Designing a minibinder for a PROP1-like PPR domain-containing protein

A surface that mixes oily and charged side chains poses a double problem: a binder must cover the nonpolar groups while compensating any charges it deprives of water. The site on this PROP1-like PPR domain-containing protein from Selaginella moellendorffii is such a surface, mostly helical, with leucines alongside arginines, histidines and acidic residues.

Target sequence: MIQAYARSSQLHRALRMLARMLLEGVEATEATVTALLTGCGFGGEVDEARKHFLRMEDDFGVRPSLTHFHCLVDALGRGKKLDEAEELVETMPYLPDKVSWVSLLAACRMHGDGGRAKRAASRILELDSQNTAASILLEESTRVSAC

Starting minibinder, 94 residues: SLTEDLIMLHKKLKRQSRSPEVNRLIDELLRLLERLARVQRRGHSHDDEEEERRIFREIKRVVARLFAAVARAPMPRRLRRNLIFALTITEIMA

Predicted complex (target, then binder):
């Protein structure tokens, strides 16, 4: 089996679990929406992740938490929507945290966006002057001695 | 199977709905899901895979119409939420 089939199988299992929760009368919760968004990200369904994130309060009565924003940033990054992912981190109604910027940075490295990677790494360094991982990633992205 | 679970789920939710438009669309969706379940049991021939893709396209169309109908129809908040969630699972599967 190829990797795409394995990821599709993970999505399928998550969907089946969610369907059975509804059959048993279990209410949608923060964790349920987290599982849905994570499954969409792993399955490569970025448009579905975005759609359900935007409707989750109206549809499910669940307000987006910082964790849900992390899920969407990760899904956008996996889908190579790096402009949108960066905009989301900068505009969400929470102070951007290290988890958000690290997720963006990892996606930028994966897809070869050095300019965005530099911005994300700089934001991480501002939040944590001792973040060695961010320093290493910034050096790799620039390939240039310090200014 | 996920398809069979969704058939049971949409049947359960239809019984709770008093909207003729929503119920008609759920019936259309159920017919498509039942066709899908039969195709999925037959295996994975090229013909079965082509029919499955056609059924998925029809399911997406009906689900889109259902999202709109559910948004318009008067119904208890809990029922609306459960319908939206069930449609979401169905849309992602398709």
């Amino acid at each position: 089996m190829i990797q795409a089939y394995a990821r599709s199988s993970q999505l399928h299992r998550a969907l089946r679990m969610l369907a059975r929760m509804l059959l048993e009368g279990v209410e949608a919760t923060e964790a349920t929406v987290t599982a849905l968004l994570t499954g969409c990200g792993f399955g490569g369904e970025v448009d579905e992740a975005r759609k359900h994130f935007l409707r989750m309060e109206d549809d499910f009565g669940v307000r987006p938490s910082l964790t849900h924003f992390h899920c969407l940033v990760d899904a956008l990054g996996r889908g190579k929507k790096l402009d949108e992912a960066e905009e989301l981190v900068e505009t969400m109604p929470y102070l951007p945290d290290k988890v958000s910027w690290v997720s963006l940075l990892a996606a930028c490295r994966m897809h070869g966006d050095g300019g965005r990677a530099k911005r994300a790494a700089s934001r991480i360094l501002e939040l944590d002057s001792q973040n060695t991982a961010a320093s290493i990633l910034l050096e790799e992205s620039t390939r240039v001695s310090a200014c | 199977s996920l398809t069979e679970d969704l058939i049971m789920l949409h049947k359960k939710l239809k019984r709770q709905s008093r909207s003729p438009e929503v119920n008609r669309l759920i019936d259309e969706l159920l017919r498509l899901l039942e066709r899908l379940a039969r195709v999925q049991r037959r295996g994975h021939s090229h013909d079965d895979e082509e029919e499955e893709r056609r059924i998925f396209r029809e399911i997406k169309r009906v689900v889109a119409r259902l999202f709109a109908a559910v948004a318009r129809a008067p119904m208890p908040r809990r029922l609306r939420r459960n319908l939206i969630f069930a449609l979401t699972i169905t849309e992602i599967m398709a």

All structures and outcomes here are computed, and none has been confirmed by experiment. Each design is made from, and compared with, the best design so far, called the parent.

1. With Ser1 to Val and Arg78 to Lys, predicted binding is essentially unaffected. Val1 rests against target Arg16, which serine only grazed. In binder helix 4, Lys78 still touches target Glu27 but lacks arginine's salt bridge. Either both differences matter little or they cancel. The starting design remains the parent.

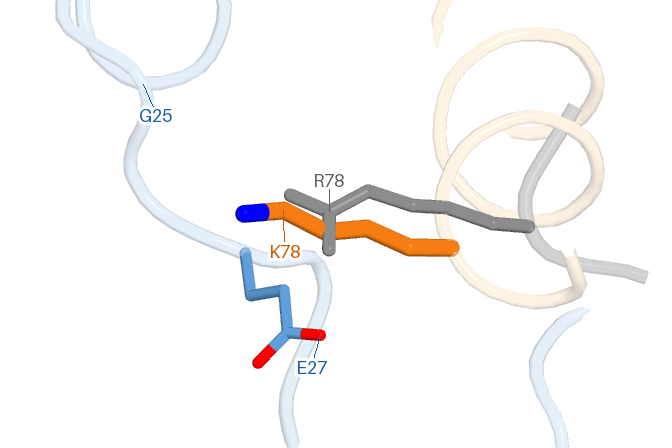
Arg78 to Lys beside target Gly25 and Glu27, with the old side chain gray, the new one orange and target residues blue. The close-ups each come from a single predicted structure, whose polar contacts are dashed; the description keeps to bonds found in a majority of the models.

2. Ser1 to Asp with Ile92 to Tyr is predicted to be unfavorable for binding. In the parent, Ile92 of helix 4 nestles among target Leu11, Leu15, Leu36 and Cys40. Tyrosine may be too bulky or polar there, but this design cannot be placed reliably on the target, so contacts cannot settle the cause. Neither change is kept.

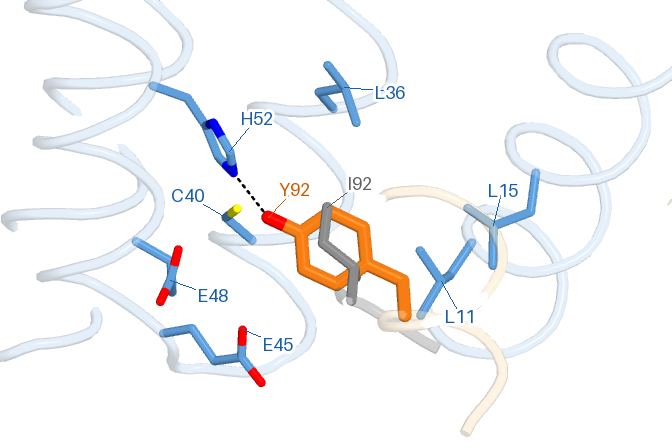
Ile92 to Tyr, with target Leu11, Leu15, Leu36 and Cys40.

3. Should Leu9 to Met and Ile84 to Val be made, recognition of the target is expected to continue much as before. In helix 1, Met9 keeps leucine's contacts with target Leu22 and Leu23 and adds Ala19. The smaller Val84 retains target Asp59 but loses Phe60, while binder Asn82 gains contact with target Leu22. These modest trades may balance, and the parent stays.

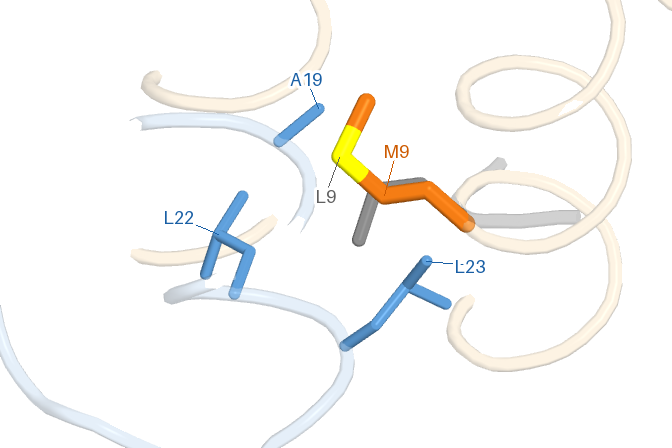
Leu9 to Met, with target Ala19, Leu22 and Leu23.

4. Predicted affinity for Lys12 to Gly with Phe85 to Leu is about unaltered. Gly12 loses the hydrogen bond to the backbone of target Leu23. Phe85 lies against target Leu18, Leu22, Ala28, Thr32, Leu36 and Phe60, whereas leucine reaches only Leu22 and Phe60. The contacts do not explain this tolerance, a reminder that a well-surrounded residue need not be essential. The parent is retained.

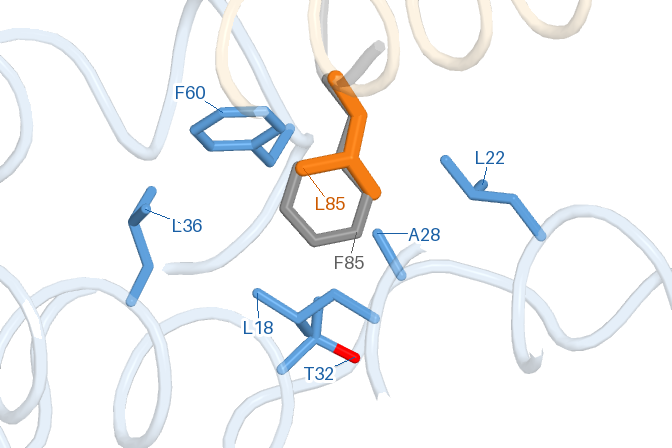
Phe85 to Leu, with target Leu18, Leu22, Leu36 and Phe60.

5. Adding Phe67 to Met and Thr88 to His is predicted to make binding tighter. Thr88 touches target Leu36 and His52; histidine gives up Leu36, keeps His52, adds Phe60 and hydrogen-bonds to Asp59. Binder Leu9 also reaches target Ala19. Position 67, in helix 3, only skims target Arg55 with either side chain. A ring that both packs and hydrogen-bonds seems the likelier source of the gain, although neither change is tested alone. This design becomes the parent.

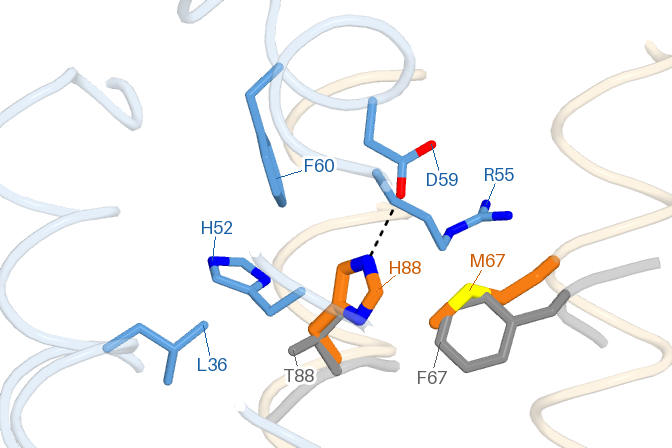
Thr88 to His and Phe67 to Met, with target Leu36, His52, Arg55, Asp59 and Phe60.

6. After Ile84 to Arg and Phe85 to Gly, the binder is predicted to bind far more tightly. Ile84 simply leans on target Asp59 and Phe60, while arginine forms a salt bridge with Asp59, despite the nearby positive charge of target Arg55. Gly85 surrenders nearly all the ring's packing, but its binder neighbors gain target contacts: Arg81 with Gly61, His88 with Arg55, and Ile89 with Phe60. Binder Leu9 loses target Ala19. The new charge pair may help, and removing the ring may let helix 4 settle differently, but the effects cannot be separated here. Both changes pass into the new parent.

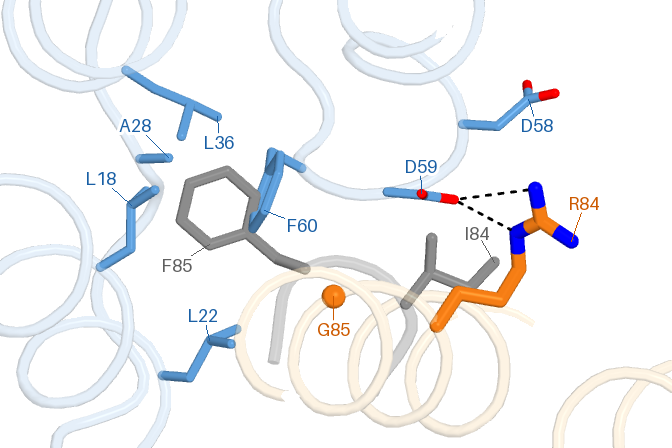
Phe85 to Gly and Ile84 to Arg, with target Leu18, Leu22, Asp59 and Phe60.

7. With Glu91 to Pro and Ile92 to Leu, modelled binding suffers greatly. Pro91 loses the parent's salt bridge to target Arg55. Leu92 keeps target Leu15 and His52 but exchanges Leu11 and Leu36 for Glu48, and binder His88 loses its hydrogen bond to target His52 and its contact with Phe60. Proline lacks a backbone amide hydrogen and may distort the end of helix 4; leucine's different branching may also fit less well. Both changes are dropped.

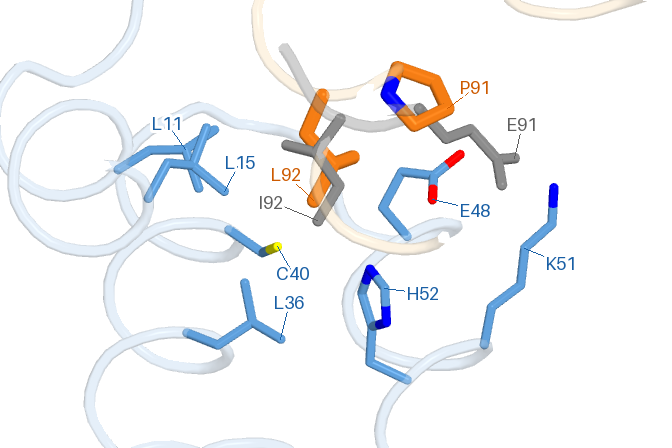
Ile92 to Leu and Glu91 to Pro, with target Leu11, Leu15, Leu36, Glu48 and His52.

8. Ser1 to Val with Arg84 to Asn is computed to be unfavorable for binding. Val1 only brushes target His12 and Arg16. The short, neutral Asn84 hardly reaches target Asp59, and the salt bridge disappears, though binder Met67 now meets target Arg55. Since Val1 was tolerated in design 1, the lost bridge is the more plausible cause. The parent stands.

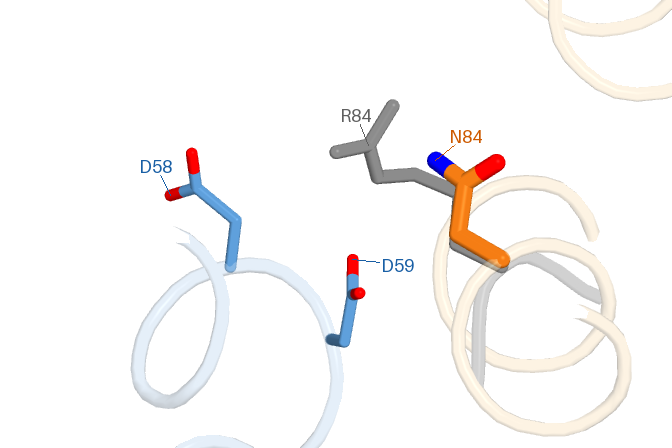
Arg84 to Asn, with target Asp58 and Asp59.

9. Should Leu2 to Asp and Met8 to Val be made, recognition is expected to deteriorate sharply. Leu2 covers target His12, Leu15 and Arg16. Aspartate keeps only Arg16, forming a salt bridge as binder Asp5 loses its own to that residue. Val8 touches target Leu23, as methionine does. The binder apparently sacrifices nonpolar packing merely to swap one charge pair for another. Neither change is kept.

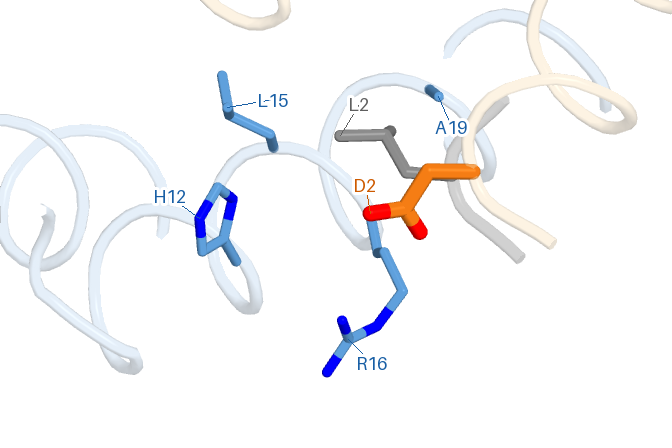
Leu2 to Asp, with target His12, Leu15, Arg16 and Ala19.

10. Predicted affinity for Arg81 to Ala with Arg84 to Gln is severely compromised. Arg81 pairs with target Glu27 and lies against Asp59 and Gly61; alanine makes no lasting contact. Gln84 cannot replace the salt bridge to target Asp59, and binder His88 loses its hold on target His52 and Arg55. This suggests that positive charge near these acids helps seat helix 4. The parent keeps both arginines.

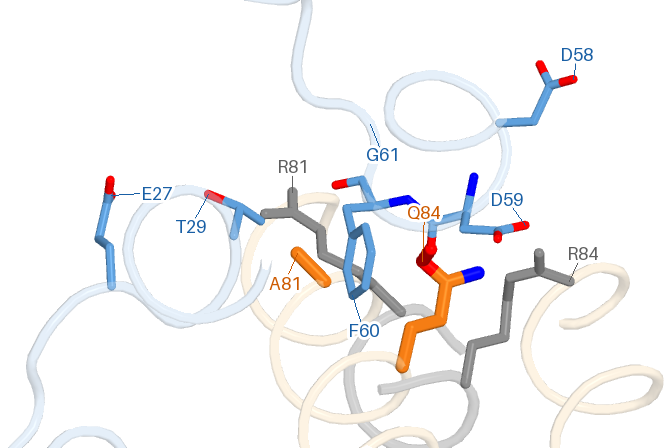
Arg81 to Ala and Arg84 to Gln, with target Glu27, Asp59, Phe60 and Gly61.

11. Adding Leu9 to Ile and Ala86 to Lys is predicted to make binding much weaker. Ile9 keeps target Leu23 but trades Leu22 for Ala19, while Lys86 brings a charged side chain against that nonpolar Leu22. The salt bridges from binder Asp5 to target Arg16 and binder Arg81 to target Glu27 vanish, and binder Ile89 shifts from target Leu15 to Leu22. Such scattered effects suggest that the whole binder sits differently. The design is set aside.

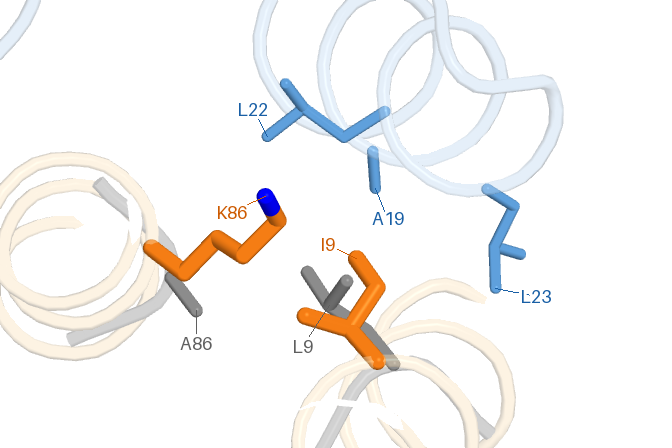
Leu9 to Ile and Ala86 to Lys, with target Ala19, Leu22 and Leu23.

12. After Met8 to Arg and His88 to Met, the binder is expected to bind far more loosely. Arg8 still touches target Leu23 but sits near the similarly charged target Arg20. Met88 retains packing against target His52 and Phe60, without histidine's hydrogen bonds to His52 and Asp59. Repulsion and lost polar pairing could both contribute. The parent is unchanged.

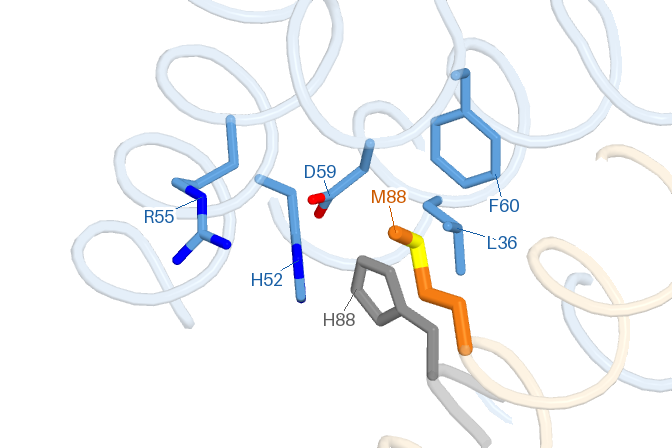
His88 to Met, with target His52, Arg55, Asp59 and Phe60.

13. With Arg81 to Phe and Asn82 to Gln, computed binding suffers heavily. Phe81 lies against target Asp59, Phe60 and Gly61 but cannot form arginine's salt bridge to Glu27, and binder Arg84 loses packing against target Asp59. Position 82 only grazes target Leu22 either way. As in design 10, the loss of charge at position 81 is a plausible cause. Neither change goes forward.

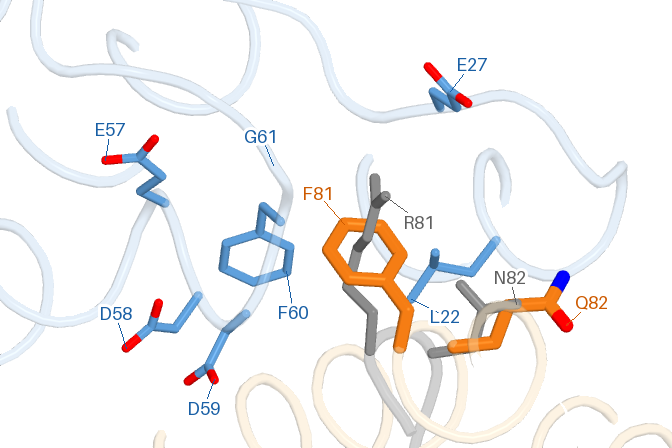
Arg81 to Phe and Asn82 to Gln, with target Leu22, Glu27, Asp59, Phe60 and Gly61.

14. Leu9 to Met with Lys12 to Arg is predicted to be unfavorable for binding. Met9 again adds target Ala19, while binder Ile89 loses contact with it. Arg12 preserves lysine's packing and backbone hydrogen bond at target Leu23. These small differences do not readily explain the decline, especially as Met9 was tolerated in design 3. The parent stays.

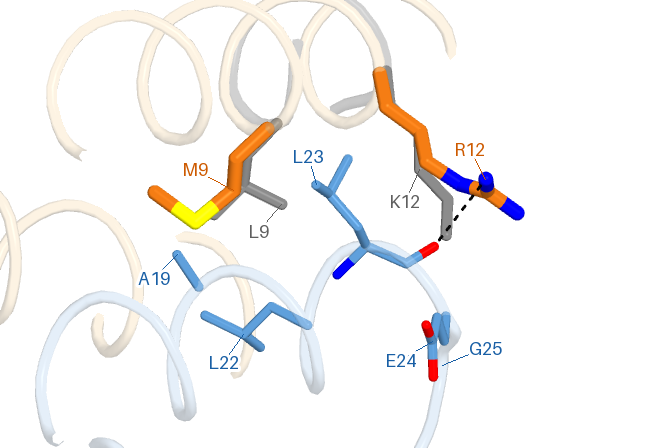
Leu9 to Met and Lys12 to Arg, with target Ala19, Leu22 and Leu23.

15. Should Arg84 to Phe and His88 to Met be made, recognition is expected to deteriorate greatly. Phe84 contacts target Asp59 and Phe60, and Met88 contacts target Leu36, His52 and Phe60. Gone are the salt bridge to Asp59 and the hydrogen bonds to His52 and Asp59. Covering an aspartate without offering it a polar partner is probably costly, and new contacts elsewhere do not compensate. Both changes are discarded.

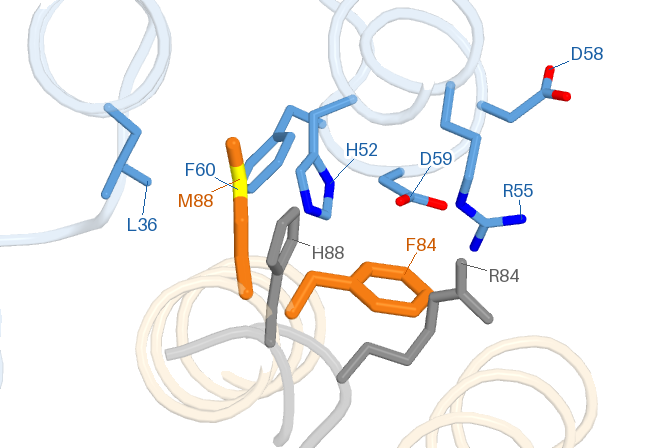
His88 to Met and Arg84 to Phe, with target Leu36, His52, Asp59 and Phe60.

The best design overall is design 6, which carries Phe67 to Met, Ile84 to Arg, Phe85 to Gly and Thr88 to His. Its interface is modelled with confidence, and its predicted binding is far better than that of the starting design.

Final sequence: SLTEDLIMLHKKLKRQSRSPEVNRLIDELLRLLERLARVQRRGHSHDDEEEERRIFREIKRVVARLMAAVARAPMPRRLRRNLRGALHITEIMA

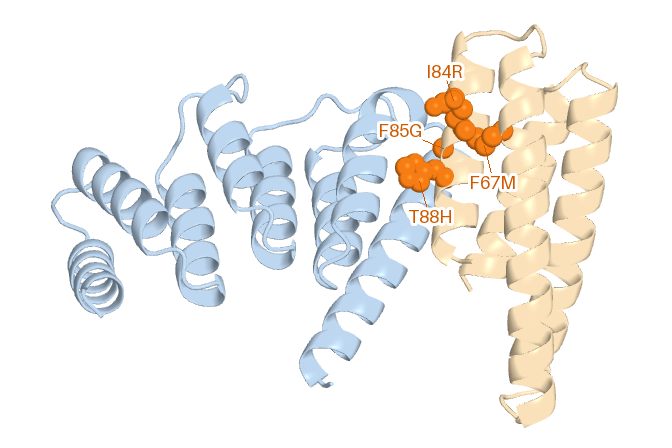
The final complex, with the target pale blue, the binder pale orange and side chains that differ from the start as orange spheres.

The predictions favor a binder that gives each part of this site its matching chemistry. Nonpolar side chains cover the target's leucines: Leu2, Met8 and Leu9 from helix 1, and Ile89 and Ile92 from helix 4. Long, positive side chains at binder positions 81 and 84 pair with target Glu27 and Asp59, respectively, and histidine at 88 combines packing with hydrogen bonds to target His52 and Asp59. Binder Asp5 and Glu91 answer target Arg16 and Arg55, while position 85 needs no large ring.

Because the changes come in pairs, individual assignments remain inferences. With that caution, the predictions argue against neutral residues in place of Arg81 or Arg84, a purely nonpolar replacement for His88, proline at 91, a reshaped side chain at 92, and new charges at positions 2, 8 or 86, which face the target's leucines.